Sequence changes in a minibinder against a thioesterase domain-containing protein

The target was a thioesterase domain-containing protein from Pseudomonadota.

Target sequence: MSVSFVDLSKNSTLYKKFGIEAGWRFGMYRTARFGDLDALAHLNHTSYLRYFEDCRLQYLIHHGLTNIQNCSPDHPTPVLLGLEIKYLSPVHHCDELFVTTRCIKIGNTSMTLEYAAWKQGCAAWCTSPFVLMIPSKAIKWEINQNMKESIVKFEPNKVAV

Starting binder sequence: SEEKERQFEQAFREFKEERDRRFEEVMEEMPDSSQSEREEVRDEIHDRLVQELNERLQELVEQ

Predicted structure:
Amino acid sequence: MSVSFVDLSKNSTLYKKFGIEAGWRFGMYRTARFGDLDALAHLNHTSYLRYFEDCRLQYLIHHGLTNIQNCSPDHPTPVLLGLEIKYLSPVHHCDELFVTTRCIKIGNTSMTLEYAAWKQGCAAWCTSPFVLMIPSKAIKWEINQNMKESIVKFEPNKVAV
Amino acid sequence: SEEKERQFEQAFREFKEERDRRFEEVMEEMPDSSQSEREEVRDEIHDRLVQELNERLQELVEQ
């Protein structure tokens, strides 16, 4: 199944349109949905996490976890260890967003990703470490060398190993 | 380039035009719909068209 993402490093137009900072390469366009708003008609702060999760899924598929969508208990899945999120400006219904992710650290069974939502500059930023687990065995899954190499080559910034 | 910028702008313009066209088309069949029902239709149209736009943007960056 093909990954739906835009490689921002190949053209500067989208950086300028959305005010995206240098160092972000993997991104996806989306609009803020009416069903995702809070009582103040701003994008609900929990909805950002779902947008980031969608981008994380595509990022992992792109780098080698192609079967993660099947939700098999025998397939590795990310288990979040925590997260930090900052809400920098409001997002309204139908606002155009670019949602980006990048890897800042990759270990033997863990990764730390950063995320951002861009409207006219950064509207929200997030970082979250996670481990890859095989649910059926309740064990950690080791990230193979091909996946590590794919991510390290892809990222414009240094990835902590 | 200036040509590539025009292609991106055209992609976003066509996305918005198609969104509005599909919304009008569905609303013609739902004259008594509630505000909530209308906004759900708008979200469904957005979800479909956003996927198509991402594919087009992906193609444009690869050219």

All structures were computed, and the effect of each change was inferred from those predictions rather than measured.

The first variant was Q10E/V61P. Gln10, in the binder's first helix, had no consistent partner on the target, while Val61, in the second, rested against target Val6. What the pair did to predicted binding, relative to the starting design, was reduce it sharply. The binder could no longer be placed with confidence. Proline lacks the backbone amide hydrogen a helix uses and may have frayed this end, though its effect was not separated from that of Q10E.

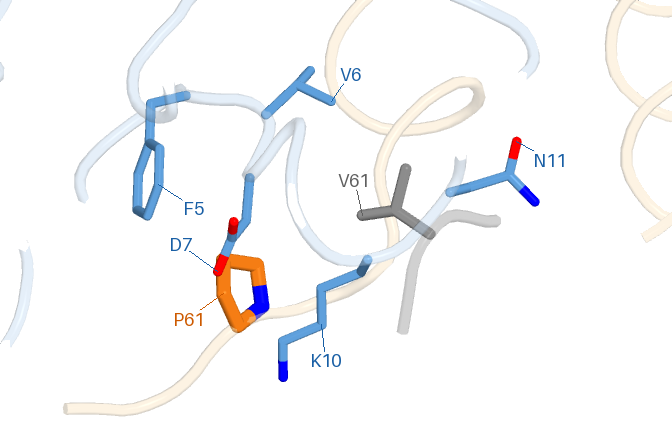
V61P laid onto the earlier design's pose, with the old side chain gray, the new one orange, and target Phe5, Val6, Asp7, Lys10 and Asn11 blue. These views use one predicted model apiece and draw its polar contacts as dashes; the text follows the consensus of the predictions, so the two can differ.

F8L altered a first-helix ring that lay against target Asn11, Thr13 and Leu14. The change seemed to do nothing to predicted binding, and the starting design remained the running best. Leucine kept Asn11 and Thr13 but lost Leu14, while binder Glu39 and Asp43 picked up contacts with target His93. A smaller nonpolar side chain was apparently enough here.

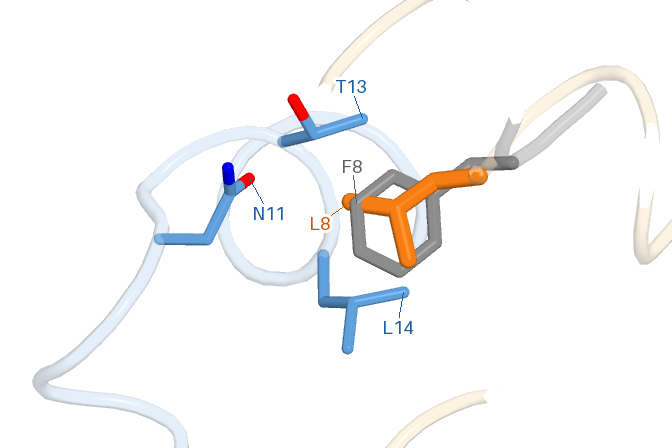
F8L with target Asn11, Thr13 and Leu14.

Q51S/Q58R replaced two second-helix glutamines: Gln51 grazed target Ser4, and Gln58 leaned on target Phe5. Under these changes, predicted affinity held steady, and neither was kept. Ser51 still grazed Ser4, and Arg58 only brushed target Val3, Phe5 and Val6, suggesting that this edge of the interface asked little of either side chain.

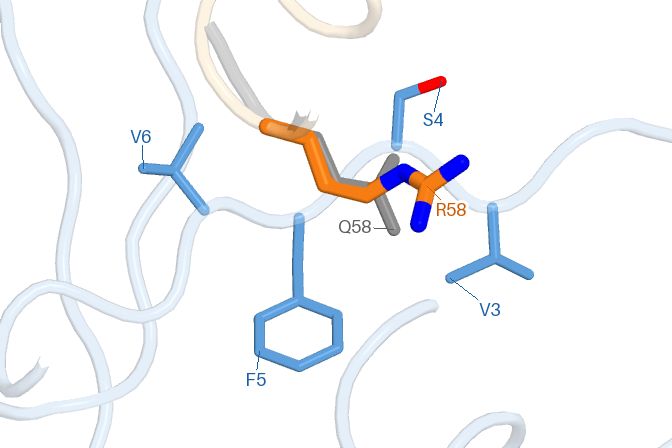
Q58R with target Val3, Ser4, Phe5 and Val6.

F8N returned to the ring covering target Asn11, Thr13 and Leu14. The predicted consequence for complex formation was a loss. Asparagine hydrogen-bonded to Asn11 and Thr13, but the packing was gone. Farther off, binder Gln58 and Val61 came away from target Phe5 and Val6, while new polar contacts included a salt bridge from binder Glu9 to target Lys17. These probably could not repay the lost nonpolar burial.

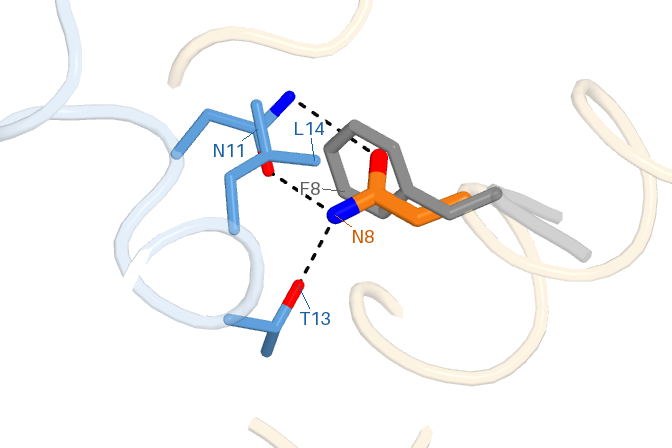
F8N with target Asn11, Thr13 and Leu14.

F12Y added a hydroxyl to a first-helix ring nestled among target Leu14, Lys17, Phe18 and Tyr29. This variant's modelled binding was far weaker than that of the running best, and no reliable complex emerged. The largely nonpolar pocket probably had no room for the hydroxyl, or no partner to replace the water it would shed.

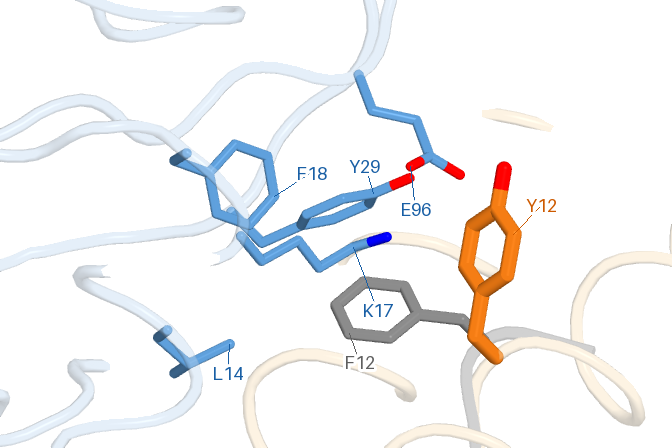
F12Y laid onto the earlier design's pose, with target Leu14, Lys17, Phe18, Tyr29 and Glu96.

D47Q changed a second-helix aspartate that lay against target Arg33 and formed a salt bridge with it. Think of it as a large downgrade to predicted binding. The binder's position became uncertain. Glutamine is neutral and longer, so the likely cause was loss of a well-placed charge opposite the arginine.

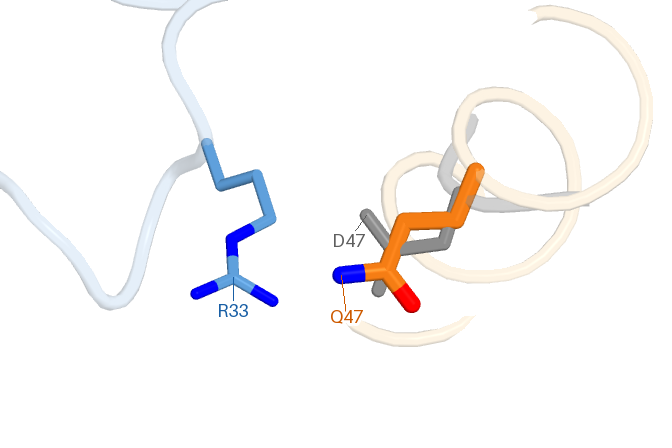
D47Q with target Arg33.

In L53I/L57V, the second-helix leucines being replaced touched target Tyr29 and Val6, respectively. What this variant did to expected binding was cut it severely, leaving no dependable docking. Isoleucine and valine branch next to the backbone, which suits helices less well and alters their reach. Either effect, at either position, could have been responsible.

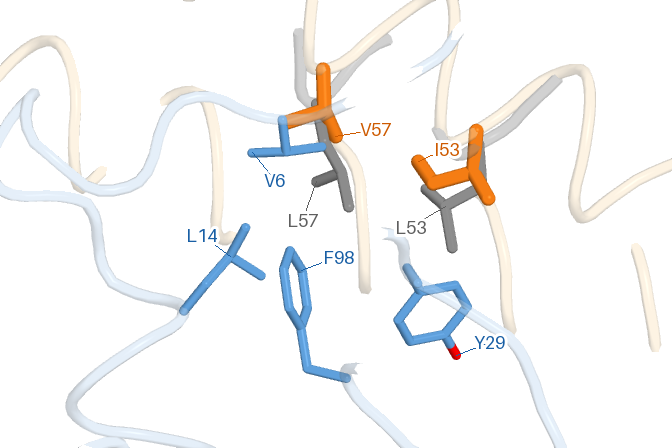
L53I/L57V with target Val6, Leu14, Tyr29 and Phe98.

F12Y/V50Y put tyrosines in place of binder Phe12, in its pocket of target Leu14, Lys17, Phe18 and Tyr29, and binder Val50, which met target Tyr29 and Arg30. The changes seemed to hurt predicted binding badly, and no convincing arrangement was found. Since F12Y alone had done likewise, this said little about position 50.

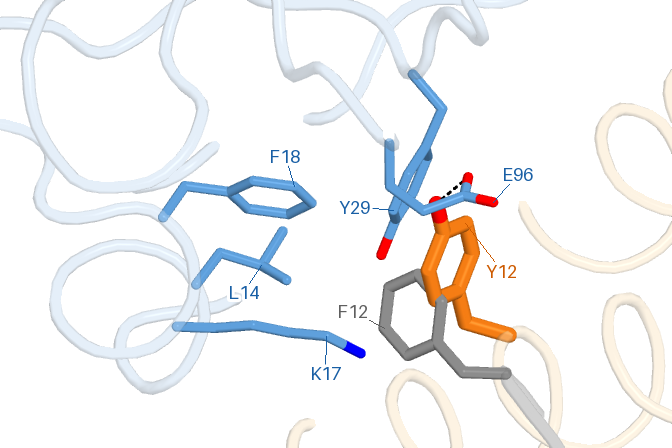
F12Y with target Leu14, Lys17, Phe18, Tyr29 and Glu96.

D47E/L57F lengthened the acid paired with target Arg33 and enlarged the residue touching target Val6. Under this pair, computed affinity went down steeply, and the complex was left poorly defined. Glutamate may have carried the charge out of position, or phenylalanine may have crowded its neighbours; the variant could not distinguish the two.

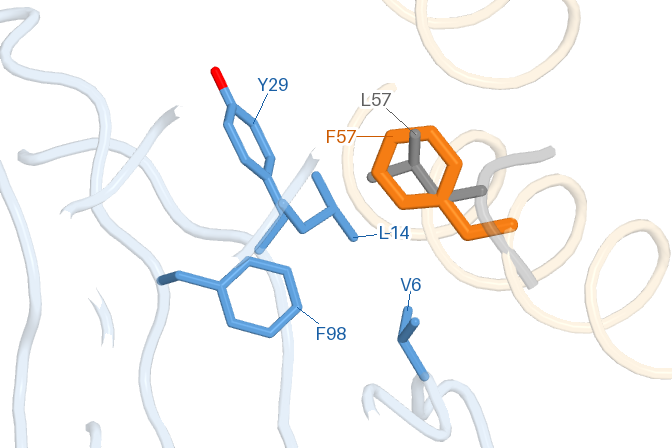
L57F with target Val6, Leu14, Tyr29 and Phe98.

F12M/Q58Y replaced the ring among target Leu14, Lys17, Phe18 and Tyr29, along with the glutamine on target Phe5. The result for modelled complex formation was a heavy loss, with no trustworthy placement. Flexible methionine might have filled the pocket less well than a flat ring, although Tyr58 could also have contributed. The starting design was still the running best.

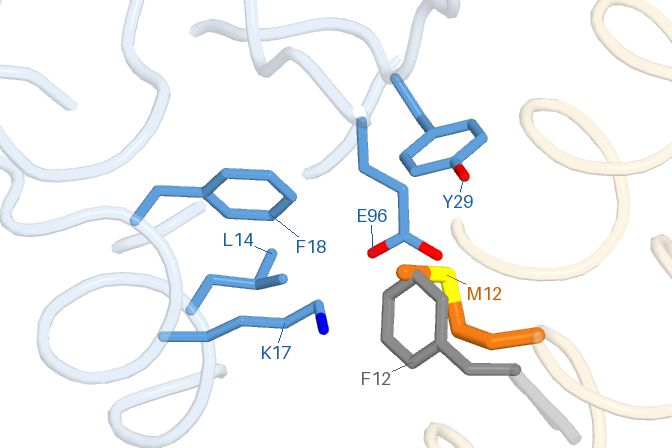
F12M with target Leu14, Lys17, Phe18, Tyr29 and Glu96.

R42M changed a second-helix arginine that only skimmed target His93 and Cys94. This variant's predicted binding was stronger than that of the running best, and it was carried forward. Met42 settled against target Phe34, although binder Val50 lost touch with target Arg30. A flexible nonpolar chain probably covered the aromatic ring better than the charged arginine could.

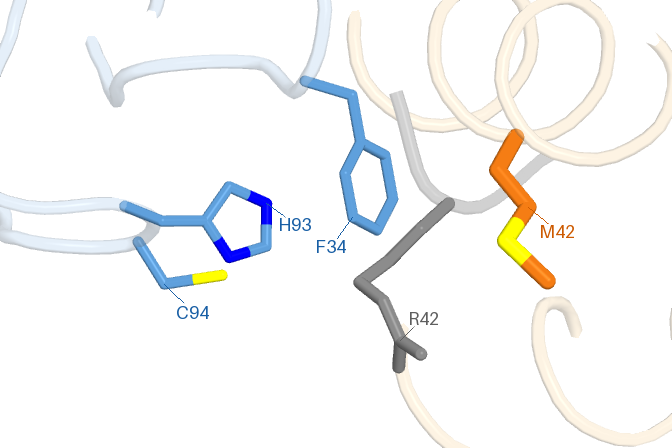
R42M with target Phe34, His93 and Cys94.

On this new background, F8L again replaced the ring against target Asn11, Thr13 and Leu14. Think of it as neutral for predicted binding; Phe8 stayed. Leucine once more reached only Asn11 and Thr13. A salt bridge that binder Glu5 made with target Lys16 in the running best also disappeared, at no evident cost.

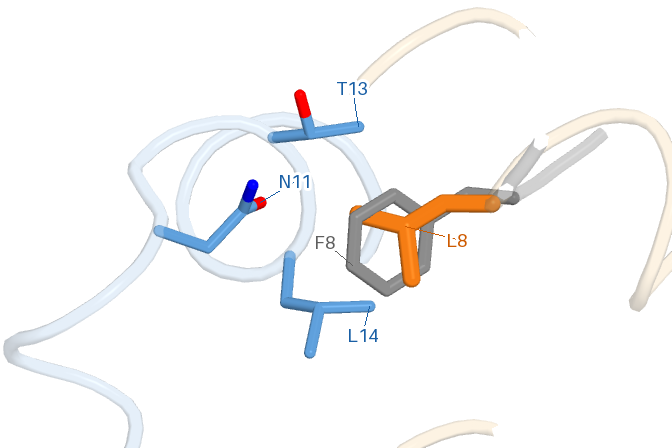
F8L with target Asn11, Thr13 and Leu14.

V41A trimmed a second-helix valine that made no lasting contact with the target. What it did to computed binding was essentially nothing, and it was not retained. Alanine also stayed clear of the target. The bridge from binder Glu5 to target Lys16 dropped out again, suggesting that it mattered little.

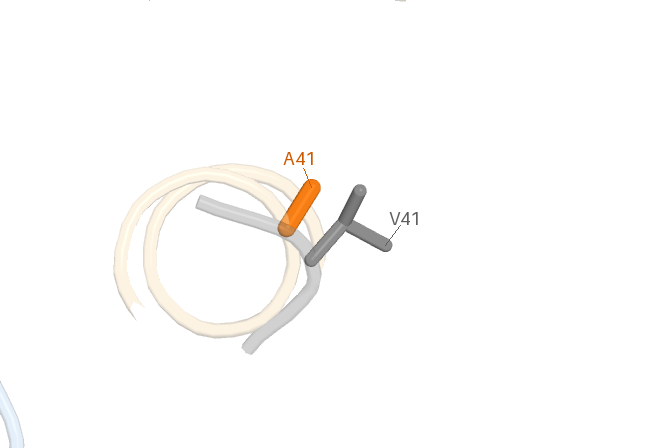
V41A, with no target residue near enough to draw.

F8Y/E55D altered the ring on target Asn11, Thr13 and Leu14 and a second-helix glutamate hydrogen-bonded to target Ser2. The pair seemed to hurt predicted binding. Tyr8 kept the packing and added a hydrogen bond to Asn11, whereas Asp55 lost Ser2 and merely brushed target Ser4. Binder Leu57 took over from Val61 against target Val6, and binder Gln58 bonded to the backbone of target Asp7. The cost could have come from partly burying the hydroxyl or from shortening the acid.

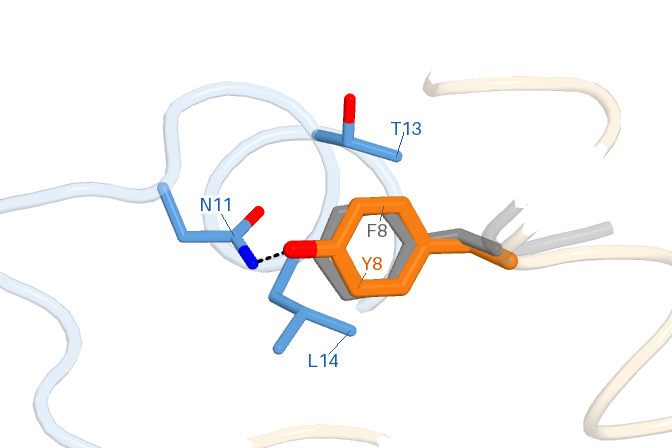
F8Y with target Asn11, Thr13 and Leu14.

P31A replaced a proline in the loop between the binder's helices, which had no regular target contact. Under P31A, expected affinity held level, and the running best was unchanged. Alanine found no partner either, and the loop apparently did not need proline's rigidity.

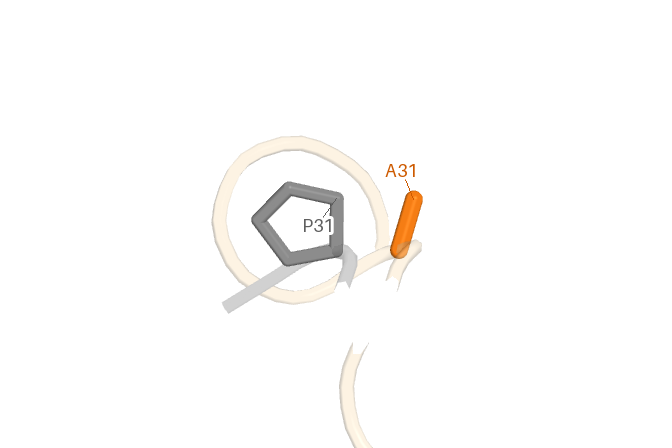
P31A, with no target residue near enough to draw.

H46T/E62D changed two second-helix residues, His46 lying against target Thr31 and Glu62 against target Lys10. The predicted consequence for complex formation was a gain, and both changes joined the running best. Thr46 made only glancing contact with target Thr31 and Arg33, while Asp62 formed a salt bridge with Lys10. Less bulk at position 46 may have eased the fit, or the shorter acid may have held the lysine better. Neither change was tested alone, and Glu62 had made that same bridge in the starting design.

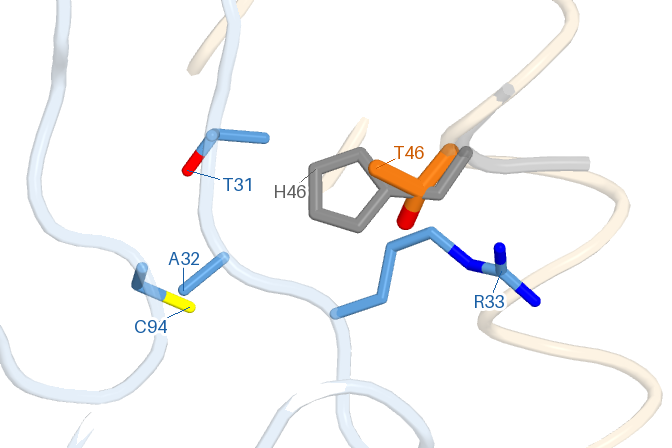
H46T with target Thr31, Ala32, Arg33 and Cys94.

E28R/D32G removed two binder acids, one in the first helix and one in the loop, neither in sustained contact with the target. This variant's modelled binding was on par with that of the running best, so it was not kept. The new residues did not engage the target either, which probably explained the indifference to charge.

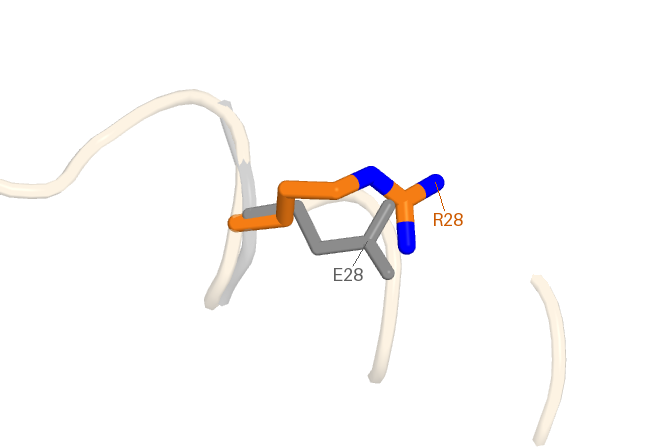
E28R, with no target residue near enough to draw.

The best design overall carried R42M/H46T/E62D. Its predicted binding was far better than that of the starting design, and its interface was modelled with confidence.

Final binder sequence: SEEKERQFEQAFREFKEERDRRFEEVMEEMPDSSQSEREEVMDEITDRLVQELNERLQELVDQ

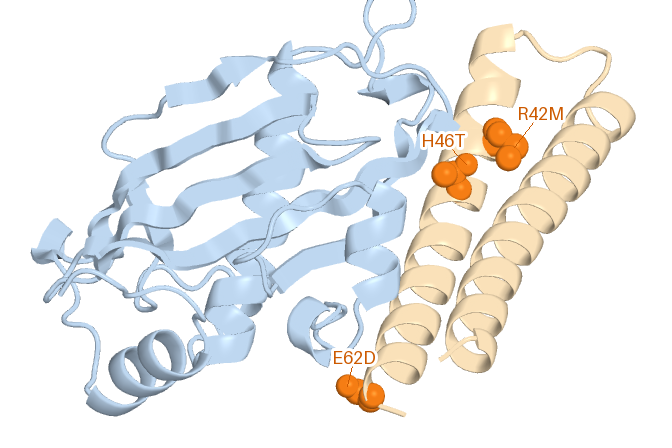
The whole final complex, with the target pale blue, the binder pale orange, and the R42M/H46T/E62D side chains as orange spheres.

Taken together, the predictions favored a binder that covered two patches of this target. At one, binder Phe12 sat among target Leu14, Lys17, Phe18 and Tyr29, while binder Phe15, Val50, Leu53 and Asn54 gathered around that tyrosine, Asn54 bonding to its backbone. Position 12 did best with phenylalanine, and nearby position 8 accepted phenylalanine or leucine. At the other patch, binder Asp43 and Asp47 paired with target Arg33, and methionine at position 42 was preferred to arginine beside target Phe34. Binder Phe15, Asp43 and Asn54 were never varied, so the case for them rested on contacts alone. A small threonine at position 46 and an aspartate at 62, facing target Lys10, were favored as a pair.

The predictions argued against a hydroxyl on the ring at binder position 12, a small polar residue at 8, and a neutral amide in place of Asp47. Less certainly, because these came in pairs, they disfavored proline in the second helix and reshaping Leu53 and Leu57. The changes tried at binder positions 28, 31, 32 and 41, away from the interface, made no appreciable predicted difference.